# Swapping side chains in a nitroreductase minibinder

The target is a nitroreductase from Desulfatibacillum.

Target sequence: MNILDAVRARKSIRNFLPDPVPKDLLSGILEDACRAPSANNTQPWECFMLGGNVLEEVRQTNLEQLRAGVFPEPESVLIDWPKDSVYRTRQVDLAIELFRLMDIQRDDHEGRAKWMERGFGYFNAPAALIVVADKCLPETGPLLDIGCFLQTFCLLCTANGLGTCIEDQGVMYSKTLRQIVGIPDEKRIIMAVAVGYPDWDFPANAIKSSRVSANDLTTWVGFD

Starting binder sequence: MSFDEALEKMYNKVIGKRQRKRVIKEIEEMIKNGASKEEILKFIEESEKKFEYWRRQFIGMEIE

Here is the predicted structure of the unmutated complex.
């Protein structure tokens, strides 16, 4: 798959086939993803690639805490859109389209709650990438570089027939995640990526999220 | 009914109900263990901030 095909095909996958992803495939993808740029080539990303029984333990522990009414306690708050902003509107529009694809009605409170659990379980993915950064770095400093790394990783996954979903829910119970995985105290937990072979029969995977036109987001200065 | 009204109802009836039940049990335990009025009021205030934040976020937090 060439780069244009990967860029156009990459989307957030919200259900995966149970087939395990080979470690050698993930290792090769991770090595290539390290070609991502970073400020001063500092490469401030570190990864924990989860699979098998460890991932299943994290999945079940997240779901148990959510169902027991434990408040999430994430170490990084990256998603918090201002009320009455176009960003909140876009967040809501995405949710409406996903509910429509899944045929979950507005008054189906249990169905909506079950839908919301899925990210805490990594969308049933057989593998998950946890990205961390040293706490000695500023909280926002490494985030641009980590974004470059995560998108490079997702494009490479797409090019290899894998699907991904970058998501916060998987790291929202950070204390138990750290304990189960053995993440050192000096590392701040940033973000998760669910990874696996896409389940293309799952209705939410048909999502076609819109984009604002590049012309609407671009002011040309010095061009005719 | 607006999407935000529907989200609030879903949250209050399912997710938030479980969280409130847990918060009430923690308050009861604090009282039993002799917590001061100031400690209990601070816990309630902190819990209310968490309810307001999470109510808005339970529509998904994926990088799309």

All structures and effects on binding described here come from computation, not experiment.

## Mutant 1

Q: Binder V23 touches target F71, and binder M61 lies against target I79, D168 and M172. What does V23W+M61Q do?

A: By the model, the mutant is about as likely to bind as the parent sequence, so neither swap is kept. W23 finds no lasting contact, while Q61 trades M172 for an extra hydrogen bond to D168. Gains and losses may cancel.

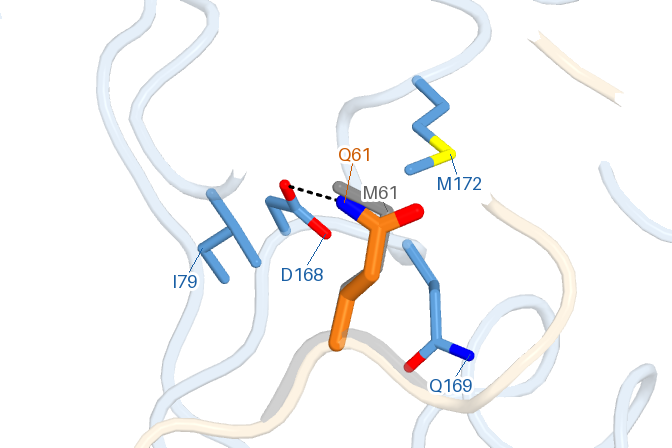
M61Q beside target I79, D168, Q169 and M172, with the old side chain gray, the new one orange and target residues blue. The close-ups each come from a single predicted structure, whose polar contacts are dashed; some don't hold up in repeat predictions, and the text doesn't count them.

## Mutant 2

Q: Binder R22, in the first helix, rests on target G69 and V70, while M61, in the tail, meets target I79, D168 and M172. How does R22H+M61L fare?

A: The model finds it more likely to bind, and it becomes the parent sequence. H22 keeps both contacts. L61 exchanges M172 for Q169 and retains its backbone hydrogen bond with D168. Less flexible side chains may settle more easily, but neither swap can be credited separately.

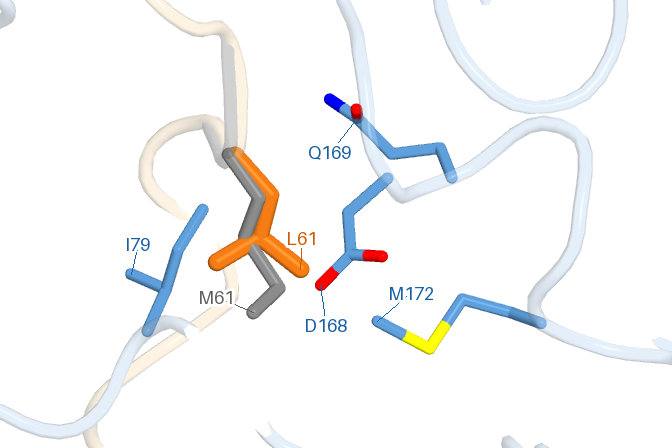
M61L with target I79, D168, Q169 and M172.

## Mutant 3

Q: Binder Y11 grazes target F71, and binder Q19 contacts target G69 and F71. What follows from Y11V+Q19N?

A: Binding becomes less likely in the model, and both swaps are dropped. V11 has no steady partner. N19 keeps its neighbors and adds a hydrogen bond to G69's backbone, but binder I15 loses target A113 and binder Y53 loses target I79 and D80. The shorter side chains may shift how the helices sit.

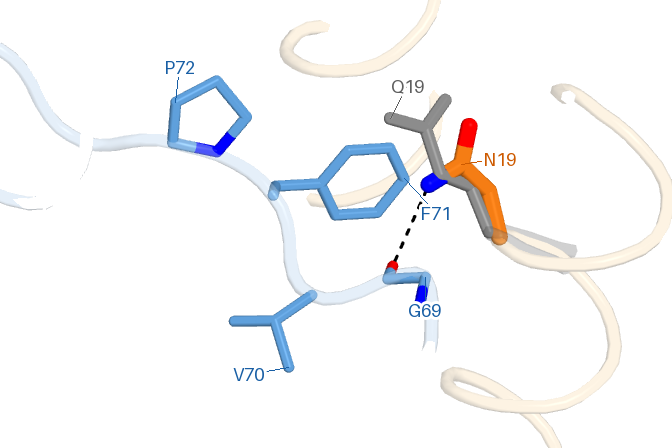
Q19N near target G69, V70, F71 and P72.

## Mutant 4

Q: Binder F3 nestles against target V92, A95, I96 and F99. What is the effect of F3D?

A: This mutant is more likely to bind, by the model, and takes over as the parent sequence. D3 still touches I96 and forms a salt bridge with target R106, while binder L7 picks up V92 and F99. The gain plausibly comes from adding a charge pair while a neighbor covers much of the hydrophobic patch.

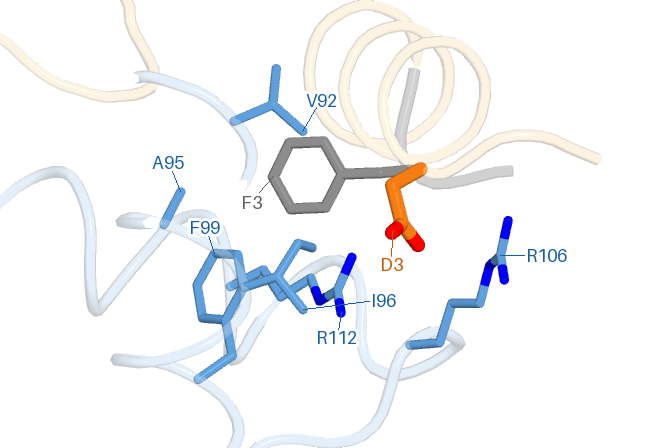
F3D among target V92, A95, I96, F99, R106 and R112.

## Mutant 5

Q: Binder W54, in the second helix, contacts target F71, P72, P74 and M172. Binder I59, just beyond that helix, meets target Q91, V92 and M116. What about W54Y+I59P?

A: The modelled likelihood of binding rises, and both swaps enter the parent sequence. Y54 keeps F71 and P72. P59 sits against M116, F120 and Q169, and binder L61 gains backbone hydrogen bonds to target D168 and Q169. Proline may stiffen the tail in a useful shape, though its share cannot be separated from tyrosine's.

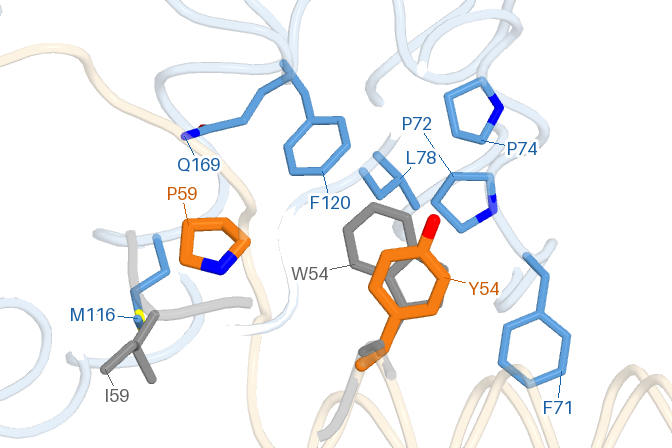
W54Y+I59P, with the old binder overlaid on the new pose, near target F71, P72, P74, M116, F120 and Q169.

## Mutant 6

Q: Binder K9 lies against target H109. What happens with the charge reversal K9E?

A: The model rates it less likely to bind, so K9 stays. E9 still touches H109, but binder Y54 loses target F71, and binder P59 loses target F120 and Q169. Repulsion from target E110, next to H109, is one possible cause, although no contact shows it.

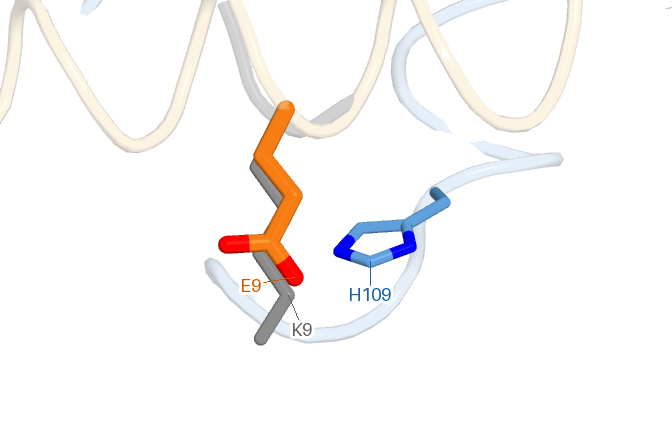
K9E next to target H109.

## Mutant 7

Q: Binder K9 meets target H109, and binder F58 fits against target L66, M116 and F120. How does K9E+F58P compare?

A: It is less likely to bind than the parent sequence, by the model, and is discarded. E9 only brushes H109, and P58 leaves all three hydrophobic partners, merely skimming target R88. Losing the aromatic ring probably hurts, but K9E is already unfavorable alone.

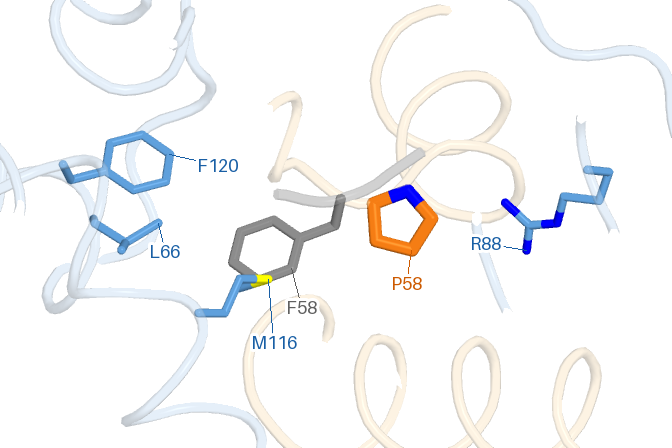
F58P with target L66, R88, M116 and F120.

## Mutant 8

Q: Binder Q19 sits against target G69 and F71. What does Q19M bring?

A: The mutant is far less likely to bind in the model, and Q19 remains. M19 touches the same residues, but binder I15 loses target A113, and binder Q57 loses hydrogen bonds to target W81 and Q91 while gaining one to I79. A polar amide may suit this loop better, though the local contacts do not explain so large a drop.

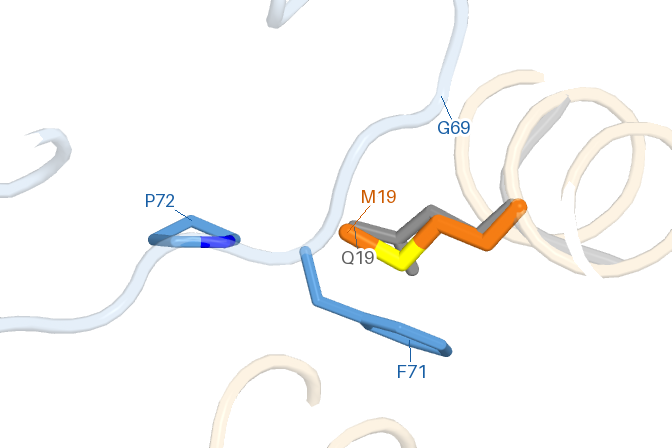
Q19M beside target G69, F71 and P72.

## Mutant 9

Q: Binder H22 contacts target G69 and V70, whereas binder E48 has no regular target partner. What comes of H22N+E48K?

A: Modelled binding is less likely, and the parent sequence stands. N22 keeps both contacts and K48 makes none. Binder Y54 slips off target F71, and binder P59 off target F120 and Q169. Nothing at the swapped positions accounts for this.

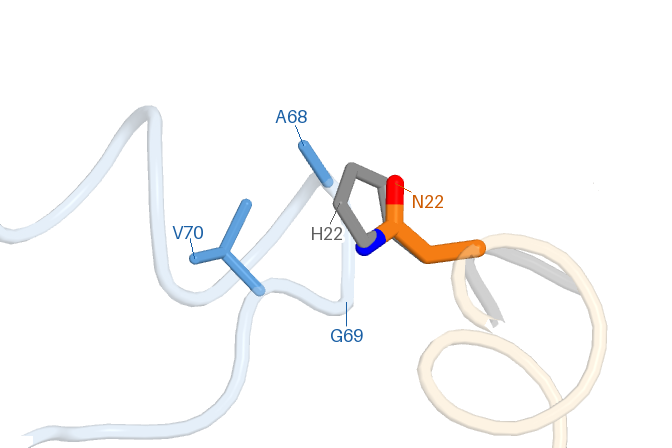
H22N near target A68, G69 and V70.

## Mutant 10

Q: Binder H22 leans on target G69 and V70, and binder N33 makes no consistent target contact. How does H22N+N33E turn out?

A: By the model, it is less likely to bind, so it is set aside. N22 touches only G69, and E33 finds no partner. Asparagine may cover this loop less well than histidine's ring, but the added charge could also matter.

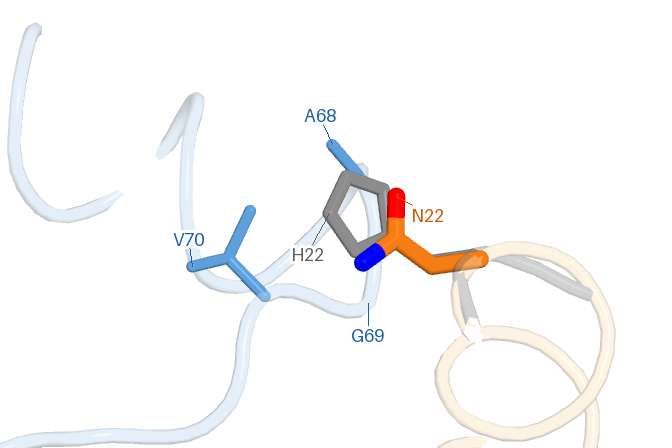
H22N alongside target A68, G69 and V70.

## Mutant 11

Q: Binder Q19 touches target G69 and F71, and binder H22 touches target G69 and V70. What does Q19M+H22N yield?

A: The pair makes binding less likely in the model and is not kept. M19 retains its contacts, N22 loses V70, and binder Q57 again loses its hydrogen bonds to target W81 and Q91. That loss also appears with Q19M alone, which suggests methionine contributes.

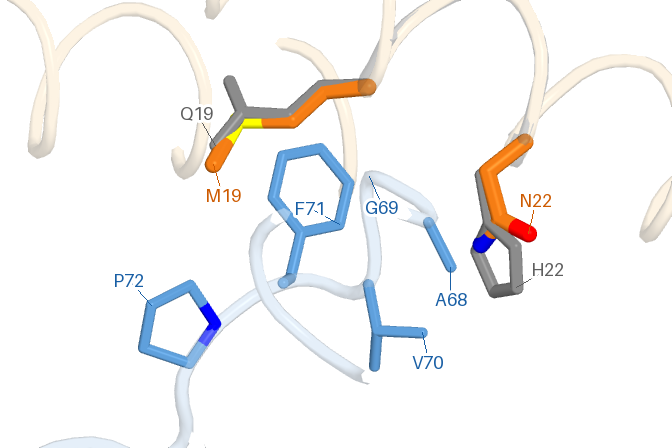
Q19M+H22N with target A68, G69, V70, F71 and P72.

## Mutant 12

Q: Binder Y11 makes only glancing contact with target F71. What results from Y11F, which removes its hydroxyl?

A: The model considers this mutant less likely to bind, and tyrosine stays. F11 has no stable contact, binder Y54 loses target F71, and binder P59 loses target F120 and Q169. Tyrosine may help position its surroundings, but the contacts reveal no role for its hydroxyl.

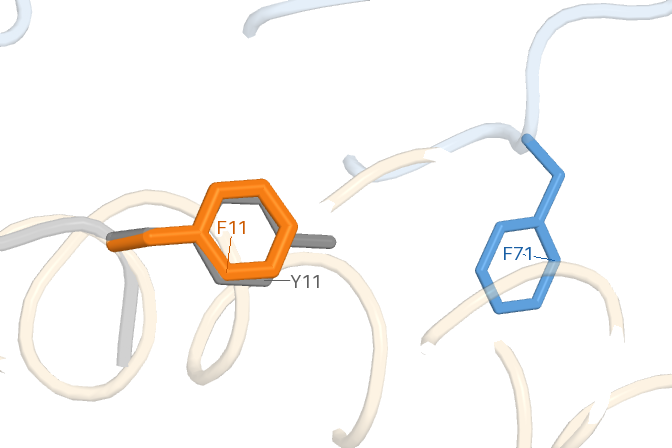
Y11F near target F71.

## Mutant 13

Q: Binder F51 rests against target F71. How does F51L perform?

A: Leucine leaves the binder less likely to bind, by the model, so F51 is retained. L51 still reaches F71, but binder Y54 no longer does. A broad aromatic ring probably supports the cluster around F71 better than a smaller, branched side chain.

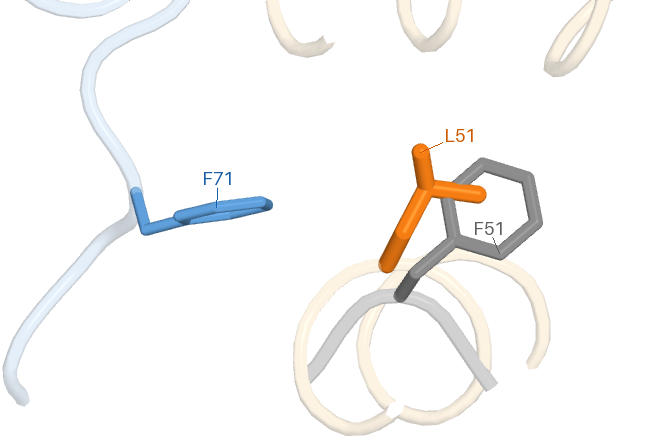
F51L beside target F71.

## Mutant 14

Q: Binder H22 meets target G69 and V70, and binder F51 meets target F71. What is the outcome of H22N+F51L?

A: The computed likelihood of binding falls, and neither swap carries forward. N22 loses V70, and although L51 keeps F71, binder Y54 lets go of it. This resembles F51L alone, so H22N's contribution is unclear.

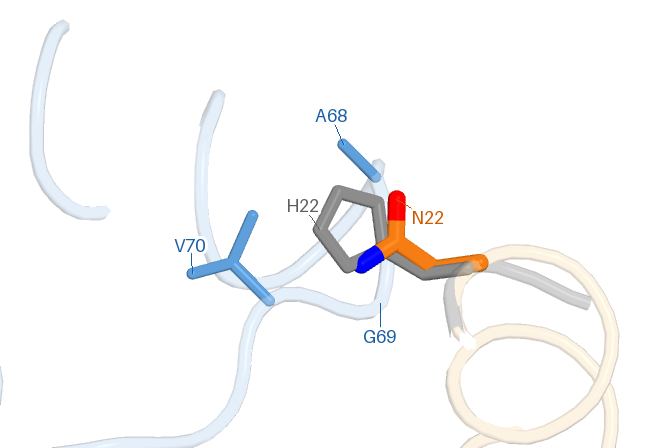
H22N by target A68, G69 and V70.

## Mutant 15

Q: Binder K9 contacts target H109, and binder H22 contacts target G69 and V70. Where does K9E+H22N land?

A: It comes out less likely to bind in the model, leaving the parent sequence unchanged. E9 keeps H109, while N22 keeps only G69. Binder Y54 and P59 lose the same partners as with K9E alone, so that swap may suffice to explain the result.

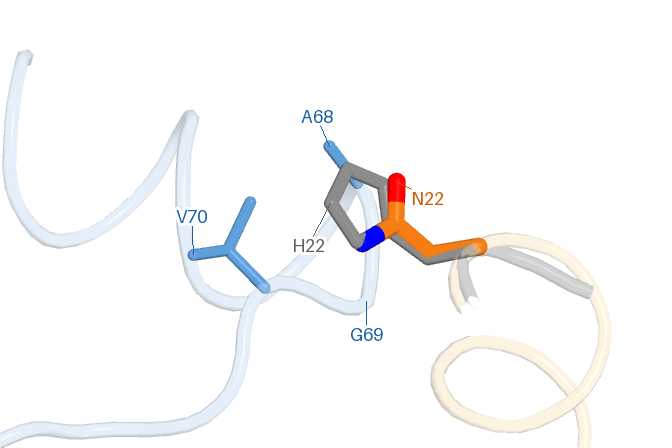
H22N close to target A68, G69 and V70.

## Mutant 16

Q: Binder Q19 and F51 both touch target F71, and Q19 also touches target G69. What does Q19M+F51L do?

A: By the model, binding is less likely, and the mutant is dropped. Both positions keep their contacts, but binder Y53 and Q57 lose hydrogen bonds to the backbones of target I79 and W81, respectively. Each swap is unfavorable alone, and neither appears to compensate for the other.

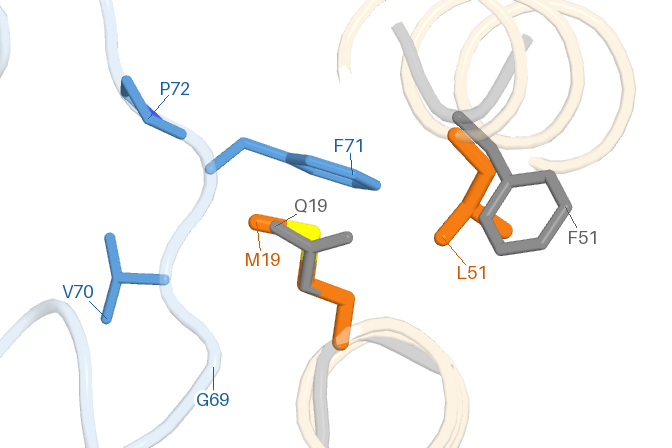
Q19M+F51L with target G69, V70, F71 and P72.

## What this target wants

The best design is mutant 5, which carries F3D+R22H+W54Y+I59P+M61L and is far more likely to bind than the starting binder, by the model.

Final binder sequence: MSDDEALEKMYNKVIGKRQRKHVIKEIEEMIKNGASKEEILKFIEESEKKFEYYRRQFPGLEIE

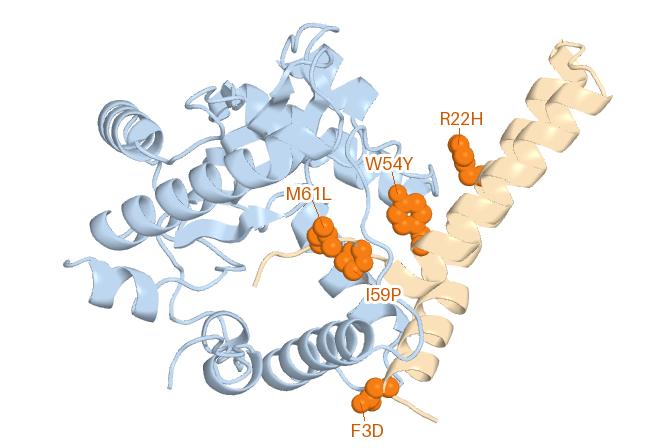
The final complex, with the target pale blue, the binder pale orange and side chains that differ from the start as orange spheres.

Along the binder's first helix, the predictions favor aspartate at position 3 to pair with target R106, backed by hydrophobic L7 on target V92 and F99. They prefer lysine to glutamate at position 9, beside target H109, and tyrosine to phenylalanine at 11.

Around the target's G69–F71 loop, they favor binder glutamine at 19 and an aromatic ring at 51. Binder H22 and Y54 also belong to the best design, though each arrives with another swap.

In the binder's tail, the favored design sets F58 and P59 against target M116 and F120, and L61 against target I79 and D168. It retains backbone hydrogen bonds to target I166 and D168, and salt bridges from binder E62 and E64, both untested, to target R14.

The predictions argue most strongly against Q19M, and also against K9E, Y11F and F51L. F58P and H22N are doubtful choices, seen only in unfavorable combinations. Keeping a residue's own contacts is not enough, since several such swaps loosen the modelled interface elsewhere.